Scientist: How does a nanobody grip a site where exposed aromatic and aliphatic side chains lie among charged loops? The target is a CENP-V/GFA domain-containing protein from an unclassified Sphingomonas.

Target sequence: MTSPLSGSCHCGAVRVTIPAAPEYINDCNCSLCMTRGAIWGYFPPAAVTVAGETRNYVRADLPDPSLATHWCAVCGTTTHWLALDPGYDRMGGNMRLFDPADYAAVEIRPVDGRSWEG

Starting nanobody: QVQLVESGGGLVQAGGSLRLSCAASGFTDDGRLTYWYRQAPGKEREWVAAISGYTGTTRYADSVKGRFTISRDNAKNTVYLQMNSLKPEDTAVYYCNVLDPIVILFGGGYWGQGTQVTVSA

Here is the predicted structure of the unmutated complex.
């Protein structure tokens, strides 16, 4: 059992608490992930606390979008994503909110999301 | 890479049963949400059932509640759809559809090729 980890956006208004370092981190090169500056760790939503107000974006360019990305309502830092179907018992946390030491040992997997863009 | 293969379809008389399988391979994460959809000729594809990857929580369309059961065997990376008390209106191609942490960024999920179920009166 490890202690929970806490991360925050730049301004501190949004705080994300995760139960432990993620099993791995996806570093996706698609335009959304790159321009948000996000790298993703995955967790059950019930295990993650997000405190503070966020705004969200559902990809309007997709015919069948499946998630919303979230950012701090004050400073704009990307915080997490949530599936639109609440039955998907997984979410993404932006690991850049955490001290790099908290995930220093975690495998970072490059993901060629750009090849999936149409 | 990622593959989904549906099987178990066939011709059956009304009142009969079939079990469909969706065998998954090439995934690097087992926390996947799996849906079954079906599409009859000339009709829109309709959602049938879903099972959550971690909790195993199941959900069903009203038209199949009490007759169909979705289940999962994690050791085989396979999701099943047990279809009992089949009716002619259940005739369709049945597809499995899977969301994982990569495909969810792009919507739609991964789709299998489908398996035909035909229920004769």
């Amino acid at each position: 059992m490890t202690s929970p980890l806490s991360g925050s956006c730049h301004c501190g208004a949004v705080r994300v608490t995760i139960p432990a370092a993620p099993e791995y981190i996806n570093d996706c090169n698609c335009s959304l992930c790159m321009t948000r500056g996000a790298i993703w760790g995955y967790f059950p939503p019930a295990a993650v606390t997000v405190a503070g107000e966020t705004r969200n974006y559902v990809r309007a360019d997709l015919p069948d979008p499946s998630l919303a990305t979230h950012w701090c309502a004050v400073c704009g830092t990307t915080t997490h994503w949530l599936a639109l179907d609440p039955g998907y018992d997984r979410m993404g946390g932006n690991m850049r909110l955490f001290d790099p030491a908290d995930y220093a040992a975690v495998e970072i997997r490059p993901v060629d999301g750009r090849s999936w863009e149409g | 890479q990622v593959q989904l293969v549906e099987s178990g379809g066939g011709l059956v008389q009304a009142g009969g049963s079939l079990r469909l399988s969706c065998a998954a391979s090439g995934f690097t994460d087992d926390g996947r949400l799996t849906y079954w959809y079906r599409q009859a000729p000339g009709k829109e594809r309709e959602w049938v059932a879903a099972i959550s990857g971690y909790t195993g929580t199941t959900r069903y369309a009203d038209s199949v509640k009490g007759r169909f059961t979705i289940s999962r065997d994690n050791a085989k990376n396979t999701v099943y759809l047990q279809m009992n008390s089949l009716k002619p209106e259940d005739t369709a191609v049945y597809y499995c559809n899977v969301l994982d942490p990569i495909v969810i960024l792009f919507g739609g999920g991964y789709w299998g090729q489908g398996t035909q179920v035909t229920v004769s009166a």

Colleague: It has to cover the greasy patches while accommodating the charges beside them. All structures here are computed, so every binding outcome is a prediction, never a measurement. Numbering runs sequentially along each chain, without an antibody scheme. Every swap is in the binder, and the starting design is the current lead.

Scientist: Would one expect L33F/T55F/L105E to bind less well than the current lead?

Colleague: Yes, far weaker binding is predicted, with no reliable placement on the target. In the lead, L33 in CDR1 rests against target D85 and Y88, T55 in CDR2 hydrogen-bonds to target D89, and L105 in CDR3 covers target C33 and L67. Putting a charge on that nonpolar patch could be costly, as could losing the threonine hydroxyl.

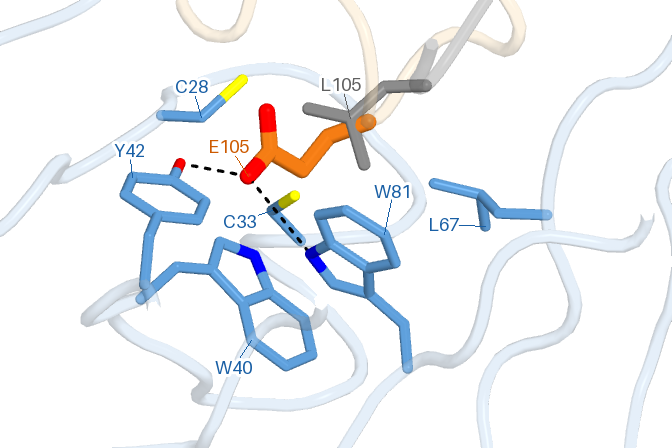
L105E near target C33, W40, L67 and W81, with the old side chain gray, the new one orange and target residues blue. Only one of the repeated predictions is pictured each time, with dashes for its possible hydrogen bonds; only those that persist from model to model count as bonds in the text.

Scientist: What's the predicted binding outcome of S52Q/I102V/L105R?

Colleague: A large reduction, and the complex is too uncertain to read. S52 in CDR2 bonds to the target's G87 backbone, and I102 in CDR3 meets target V111 and W116. Position 105 again receives a charge, now positive, though three swaps share the blame.

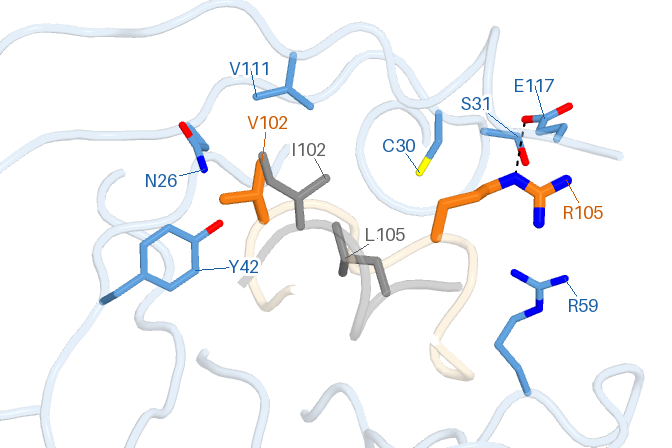
L105R and I102V with target C30, S31, R59 and V111.

Scientist: Is S52G/Y54S/G107K a predicted upgrade or downgrade?

Colleague: A steep downgrade, without a trustworthy pose. The CDR2 swaps remove S52's hydroxyl and the Y54 ring that lies against target D89 and R90. G107 in CDR3 only brushes the target loop around D64, where a lysine may not fit.

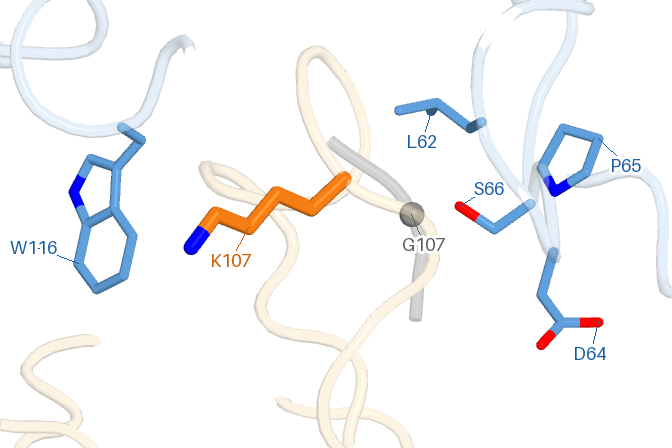
G107K beside target L62, D64, P65 and S66.

Scientist: What's your best estimate: does L33G/S52F/G108A strengthen, weaken or preserve binding?

Colleague: Weakens it greatly, by this estimate, and no clear arrangement emerges. Glycine gives up L33's contacts, and phenylalanine cannot make S52's side-chain hydrogen bond. G108 in CDR3 pairs backbone to backbone with target D64, which might require glycine's conformational freedom.

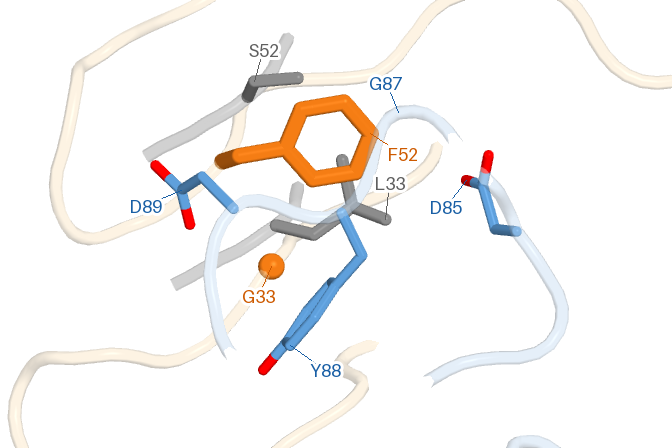
S52F and L33G near target D85, G87, Y88 and D89.

Scientist: Quick check on L33P/G108H: gain, loss or wash?

Colleague: A heavy predicted loss, with the docking unresolved. Proline at 33 removes a backbone NH and restricts the chain, while histidine could crowd the pairing of 108 with target D64. Either might suffice.

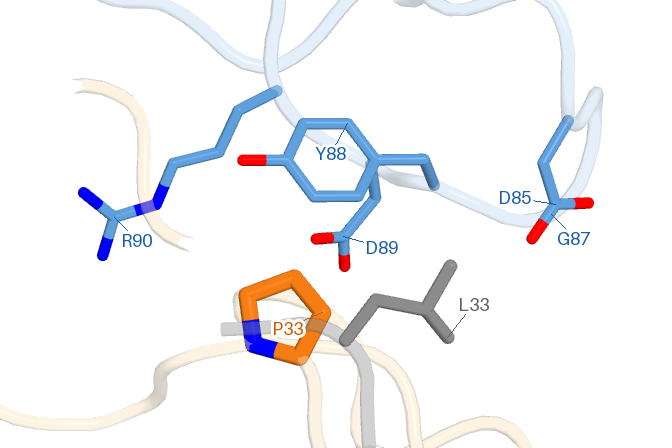
L33P near target D85, Y88, D89 and R90.

Scientist: I only have budget for mutants predicted to improve binding. Does G53S/D100E qualify?

Colleague: It doesn't; predicted binding falls sharply and no convincing complex forms. G53 in CDR2 merely grazes target D89, as D100 in CDR3 does target Y88, so contacts don't explain it. These residues may support the loop shapes.

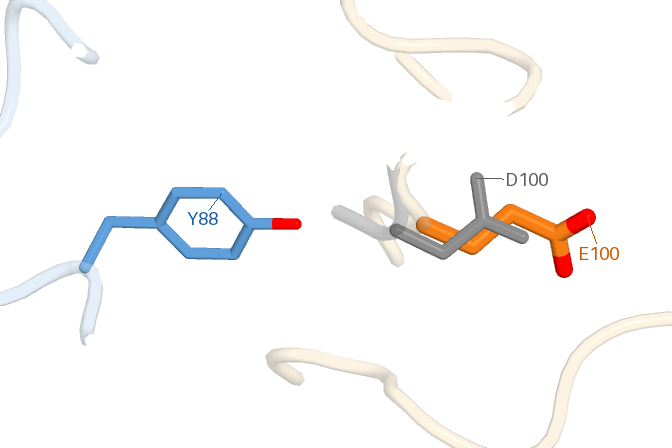
D100E beside target Y88.

Scientist: Is G31F/Y35R expected to bind less well than the current lead?

Colleague: No, comparable binding is predicted. In CDR1, F31 leans on target R90, which glycine hardly reached, and R35 replaces tyrosine's hydrogen bond to target D85 with a salt bridge. Binder G107 adds a backbone bond to target S66. The cost of removing water from the charges may offset these additions. The lead stays.

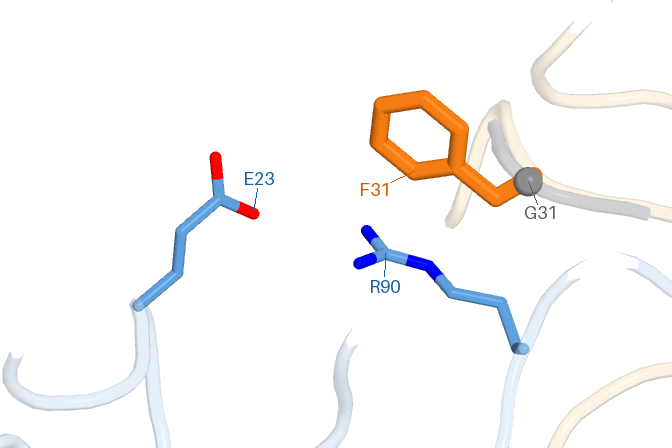
G31F near target E23 and R90.

Scientist: What outcome is predicted for L33W/I104L?

Colleague: A large reduction, with no dependable pose. I104 in CDR3 nestles among target S66, L67, W81, A83 and Y88. Leucine has the same volume but branches differently, and tryptophan adds considerable bulk at 33, so either could spoil the fit.

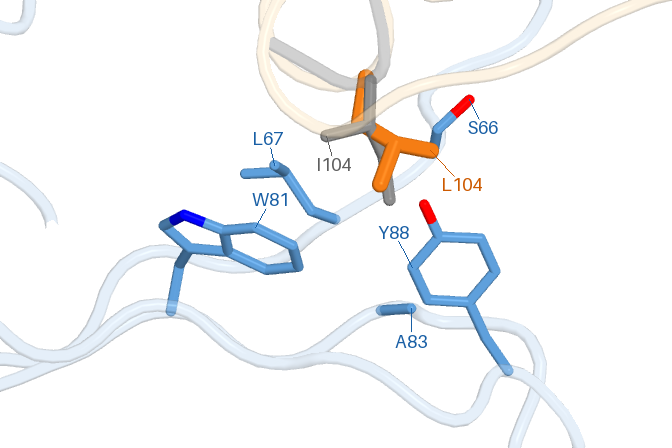
I104L among target S66, L67, W81, A83 and Y88.

Scientist: Is L33Q/P101D/Y110L an upgrade or a downgrade?

Colleague: A predicted upgrade, and it becomes the current lead. In CDR3, D101 keeps proline's contact with target Y42 while adding a hydrogen bond to target Y24 and a salt bridge to target R90. Q33 stays against target Y88 and bonds to target D89, and L110 takes over tyrosine's contact with target W116.

Elsewhere, binder D29 releases target Y24, binder D30 engages target Y24 and R109, and binder S52 switches from target G87 to D89. Binder Y54 loses its backbone bond to target D89. An acid suited to this polar corner is an attractive explanation, but no swap is isolated.

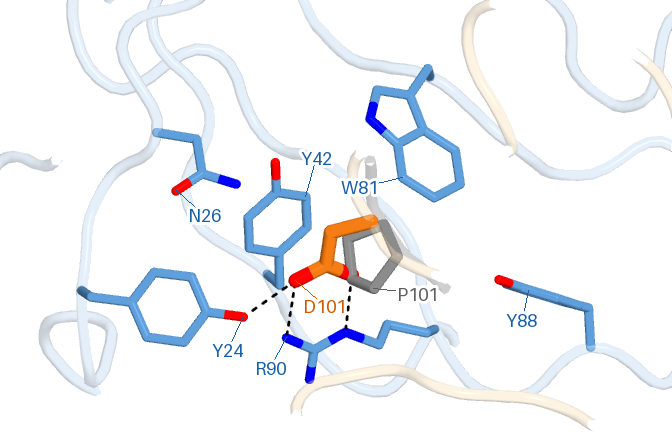
P101D with target Y24, Y42 and R90.

Scientist: Your best estimate for Y35L/I104L: stronger, weaker or preserved?

Colleague: Much weaker than the new lead, by this estimate. L35 loses the hydrogen bond to target D85, while L104 meets the same target residues as isoleucine. Binder D101 gains bonds to target Y88, but D30's contacts and Q33's bond to target D89 disappear. Both mutants carrying I104L fare badly, hinting that shape matters there.

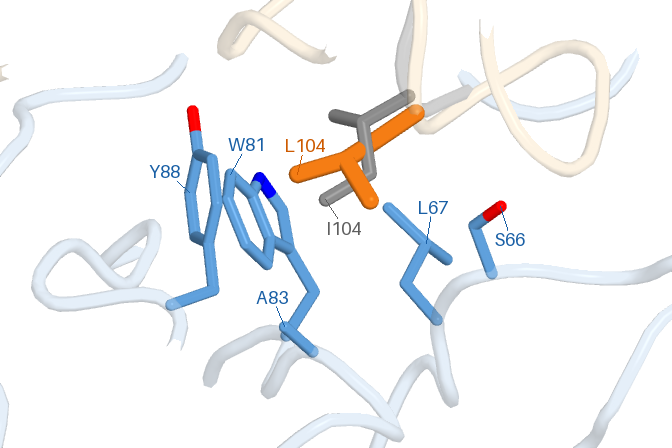
I104L beside target S66, L67, W81 and Y88.

Scientist: Gain, loss or wash for T55H/R59N/I104W?

Colleague: A major predicted loss, and its position on the target is uncertain. The lead's T55 bonds to target D89, and the binder's R59, in CDR2, forms a salt bridge with target D85. Asparagine lacks that charge and reach, and tryptophan may overfill the pocket around 104.

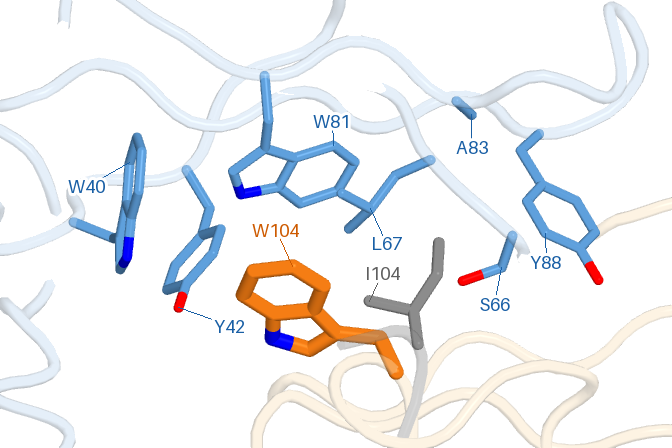
I104W among target W40, L67, W81 and Y88.

Scientist: Does Q33I/I104A make a budget reserved for improvements?

Colleague: It doesn't; predicted binding goes down. I33 still touches target Y88 but cannot bond to target D89. A104 loses target W81 and scarcely reaches S66, L67 and Y88, probably leaving the pocket underfilled. Binder L99 picks up target S66, while binder D30's contacts vanish.

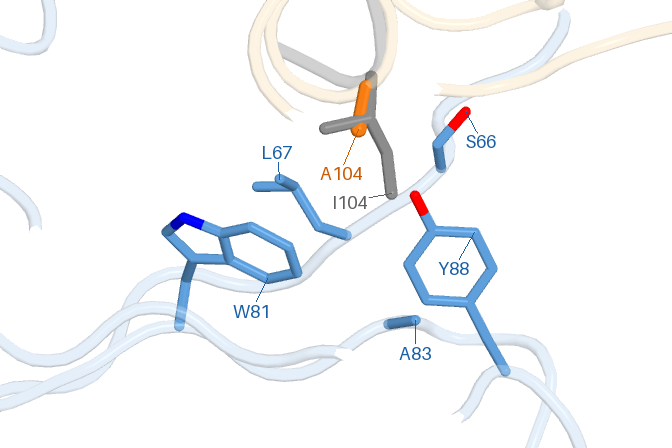
I104A facing target S66, L67, W81 and Y88.

Scientist: Would one expect Y35F/I102V to bind less well than the current lead?

Colleague: No, similar binding is expected, so the lead is unchanged. F35 gives up the hydrogen bond to target D85 and lies against target Y88. V102 retains target V111 and W116 despite being a carbon smaller. Neither that hydroxyl nor the extra carbon looks essential.

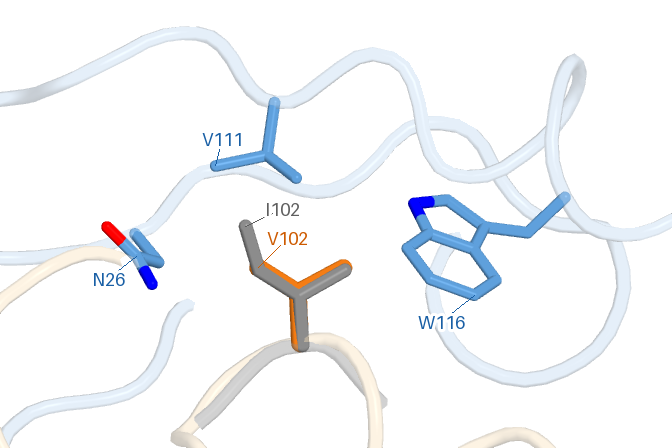
I102V near target N26, V111 and W116.

Scientist: How is Q33L/V103G/L105F predicted to turn out?

Colleague: A large reduction. L33 forfeits the bond to target D89, and G103 loses most of valine's contact with target W116. F105 reaches beyond target C33 to W40, L67 and W81, keeping its backbone bond to target R59. That broader contact doesn't rescue the mutant, perhaps because glycine uncovers W116 and loosens CDR3.

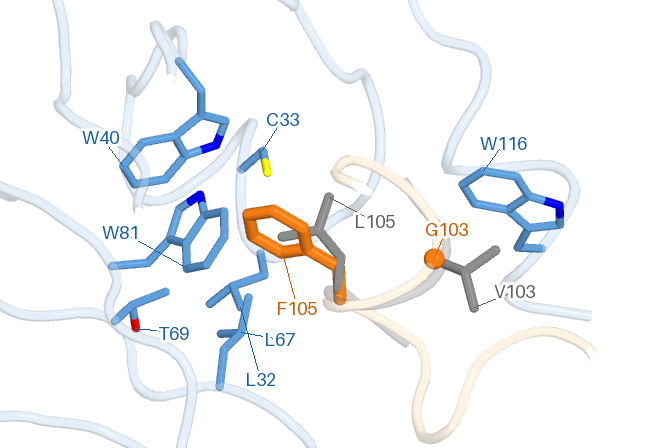
L105F and V103G with target C33, W40, L67, W81 and W116.

Scientist: Upgrade or downgrade for Y54M/I104F/L105I?

Colleague: A severe predicted downgrade, with a shifted pose. M54 keeps tyrosine's contacts with target F43, P44 and R90 but loses D89. F104 moves toward target C33 and takes over the backbone bond to target R59 that 105 made, while I105 ends up by target W116 and E117. The loop seems to slip out of register, even though every replacement is hydrophobic.

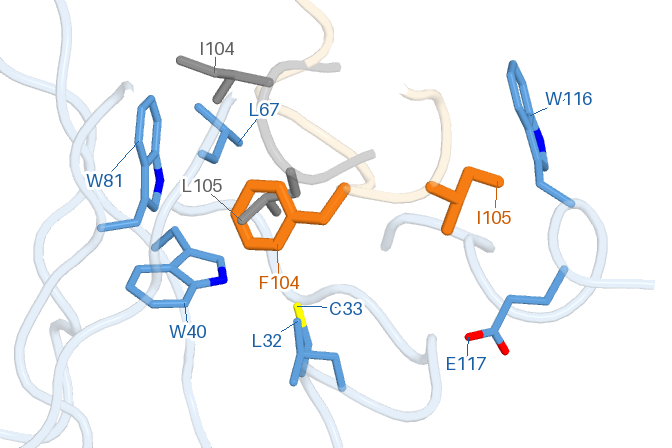
I104F and L105I with target C33, L67, W81 and W116, the old binder overlaid on the new pose.

Scientist: Would you estimate that Y35N/Y54W strengthens, weakens or preserves binding?

Colleague: Strengthens it, by this estimate, and both swaps carry into the current lead. N35 makes no persistent target contact. W54 lies against target Y88 and R90, giving up tyrosine's contacts with F43, P44 and D89. A broad indole suits aromatic and arginine neighbors, which may explain the gain, though N35 could contribute. Binder D30's contacts and Q33's bond to target D89 disappear here too, so losing them probably doesn't explain the earlier setbacks.

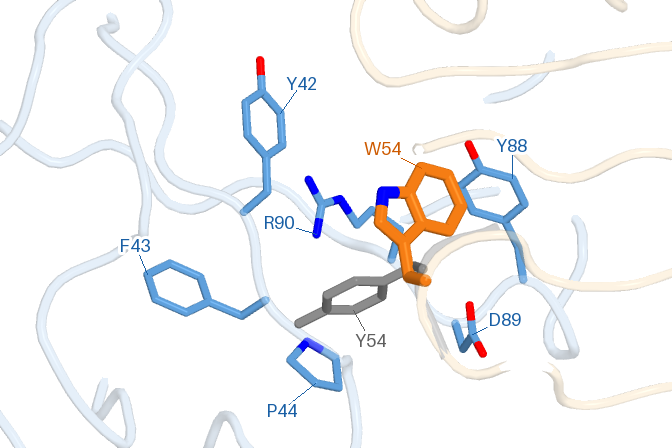
Y54W near target F43, P44, Y88 and R90.

Scientist: Quick check on I102Y/I104W/F106M: gain, loss or wash?

Colleague: A large predicted loss, with no credible docking. The swaps enlarge I102, beside target V111 and W116, and I104 in its pocket. They also remove the F106 ring spanning target C30, G113, W116 and E117. Crowding in CDR3 is plausible, but the culprit is unresolved.

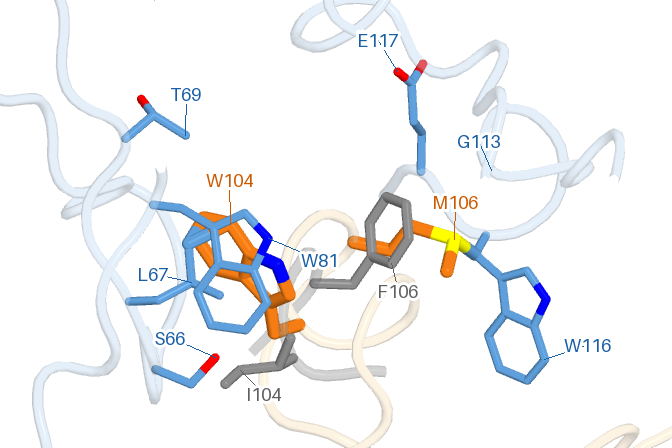
I104W and F106M with target L67, W81, G113 and W116.

Scientist: Does Q33I/W54Y qualify as an improvement worth my budget?

Colleague: It doesn't; computed binding drops. I33 touches target Y88 as glutamine does, but Y54 keeps only target R90 and loses Y88. Binder G108 adds a backbone bond to target S66. The result fits a benefit from tryptophan, although Q33I clouds the comparison.

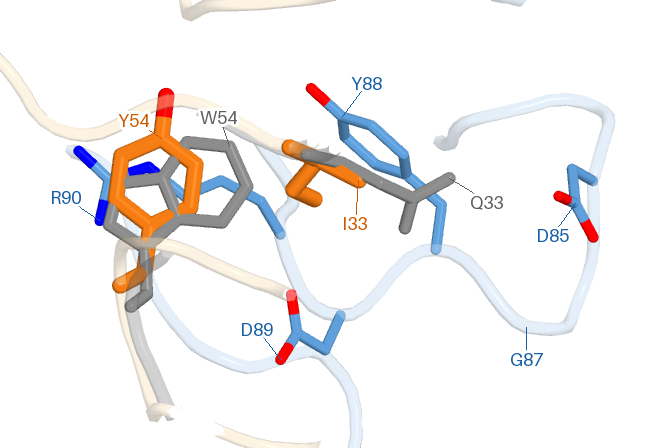
W54Y and Q33I near target Y88, D89 and R90.

Scientist: Is W54Q/L105Q expected to bind less well than the current lead?

Colleague: Yes, much weaker binding is predicted, and the pose moves. Q54 trades target Y88 and R90 for D89. Q105 leaves target C33 and L67 for C30, bonding to target S31 and the G113 backbone. Binder I102 loses target W116, and D101 loses its bond to target Y24. The new hydrogen bonds apparently cannot repay the lost nonpolar contact.

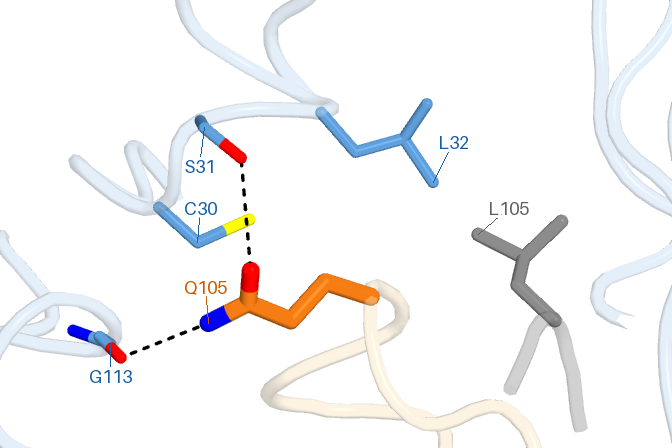
L105Q with target C30, S31, L32 and G113, the old binder overlaid on the new pose.

Scientist: Which design comes out best overall?

Colleague: The one carrying L33Q/Y35N/Y54W/P101D/Y110L. It is predicted to bind far better than the start, with a confidently modeled interface.

Final nanobody: QVQLVESGGGLVQAGGSLRLSCAASGFTDDGRQTNWYRQAPGKEREWVAAISGWTGTTRYADSVKGRFTISRDNAKNTVYLQMNSLKPEDTAVYYCNVLDDIVILFGGGLWGQGTQVTVSA

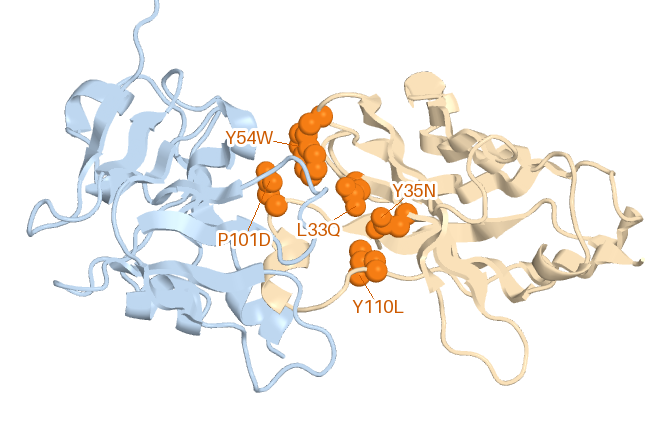
The whole final complex, target pale blue and binder pale orange, with side chains that differ from the start as orange spheres.

Scientist: So what does this target want from a binder?

Colleague: The predictions favor a precisely shaped hydrophobic CDR3 with polar anchors around it. Binder I104 fills the pocket at target L67, W81 and Y88, and L105 covers target C33 and L67. Binder I102, V103, F106 and L110 gather around target W116, with valine apparently acceptable at 102. Glycines at 107 and 108 offer backbone bonds to target S66 and D64.

Around that core, they favor an acid at binder 101 for target Y24 and R90, a large aromatic at 54 for target Y88 and R90, and glutamine at 33 beside target Y88. Small hydroxyl side chains at 52 and 55 serve target D89, and arginine at binder 59 pairs with target D85. Position 35 accepts several chemistries.

They disfavor resizing or rebranching 104, putting polar or charged groups at 105, removing the ring at 54, and replacing the glycines at 53, 107 and 108. Since every mutant combines swaps, these preferences remain inferences from the pattern as a whole.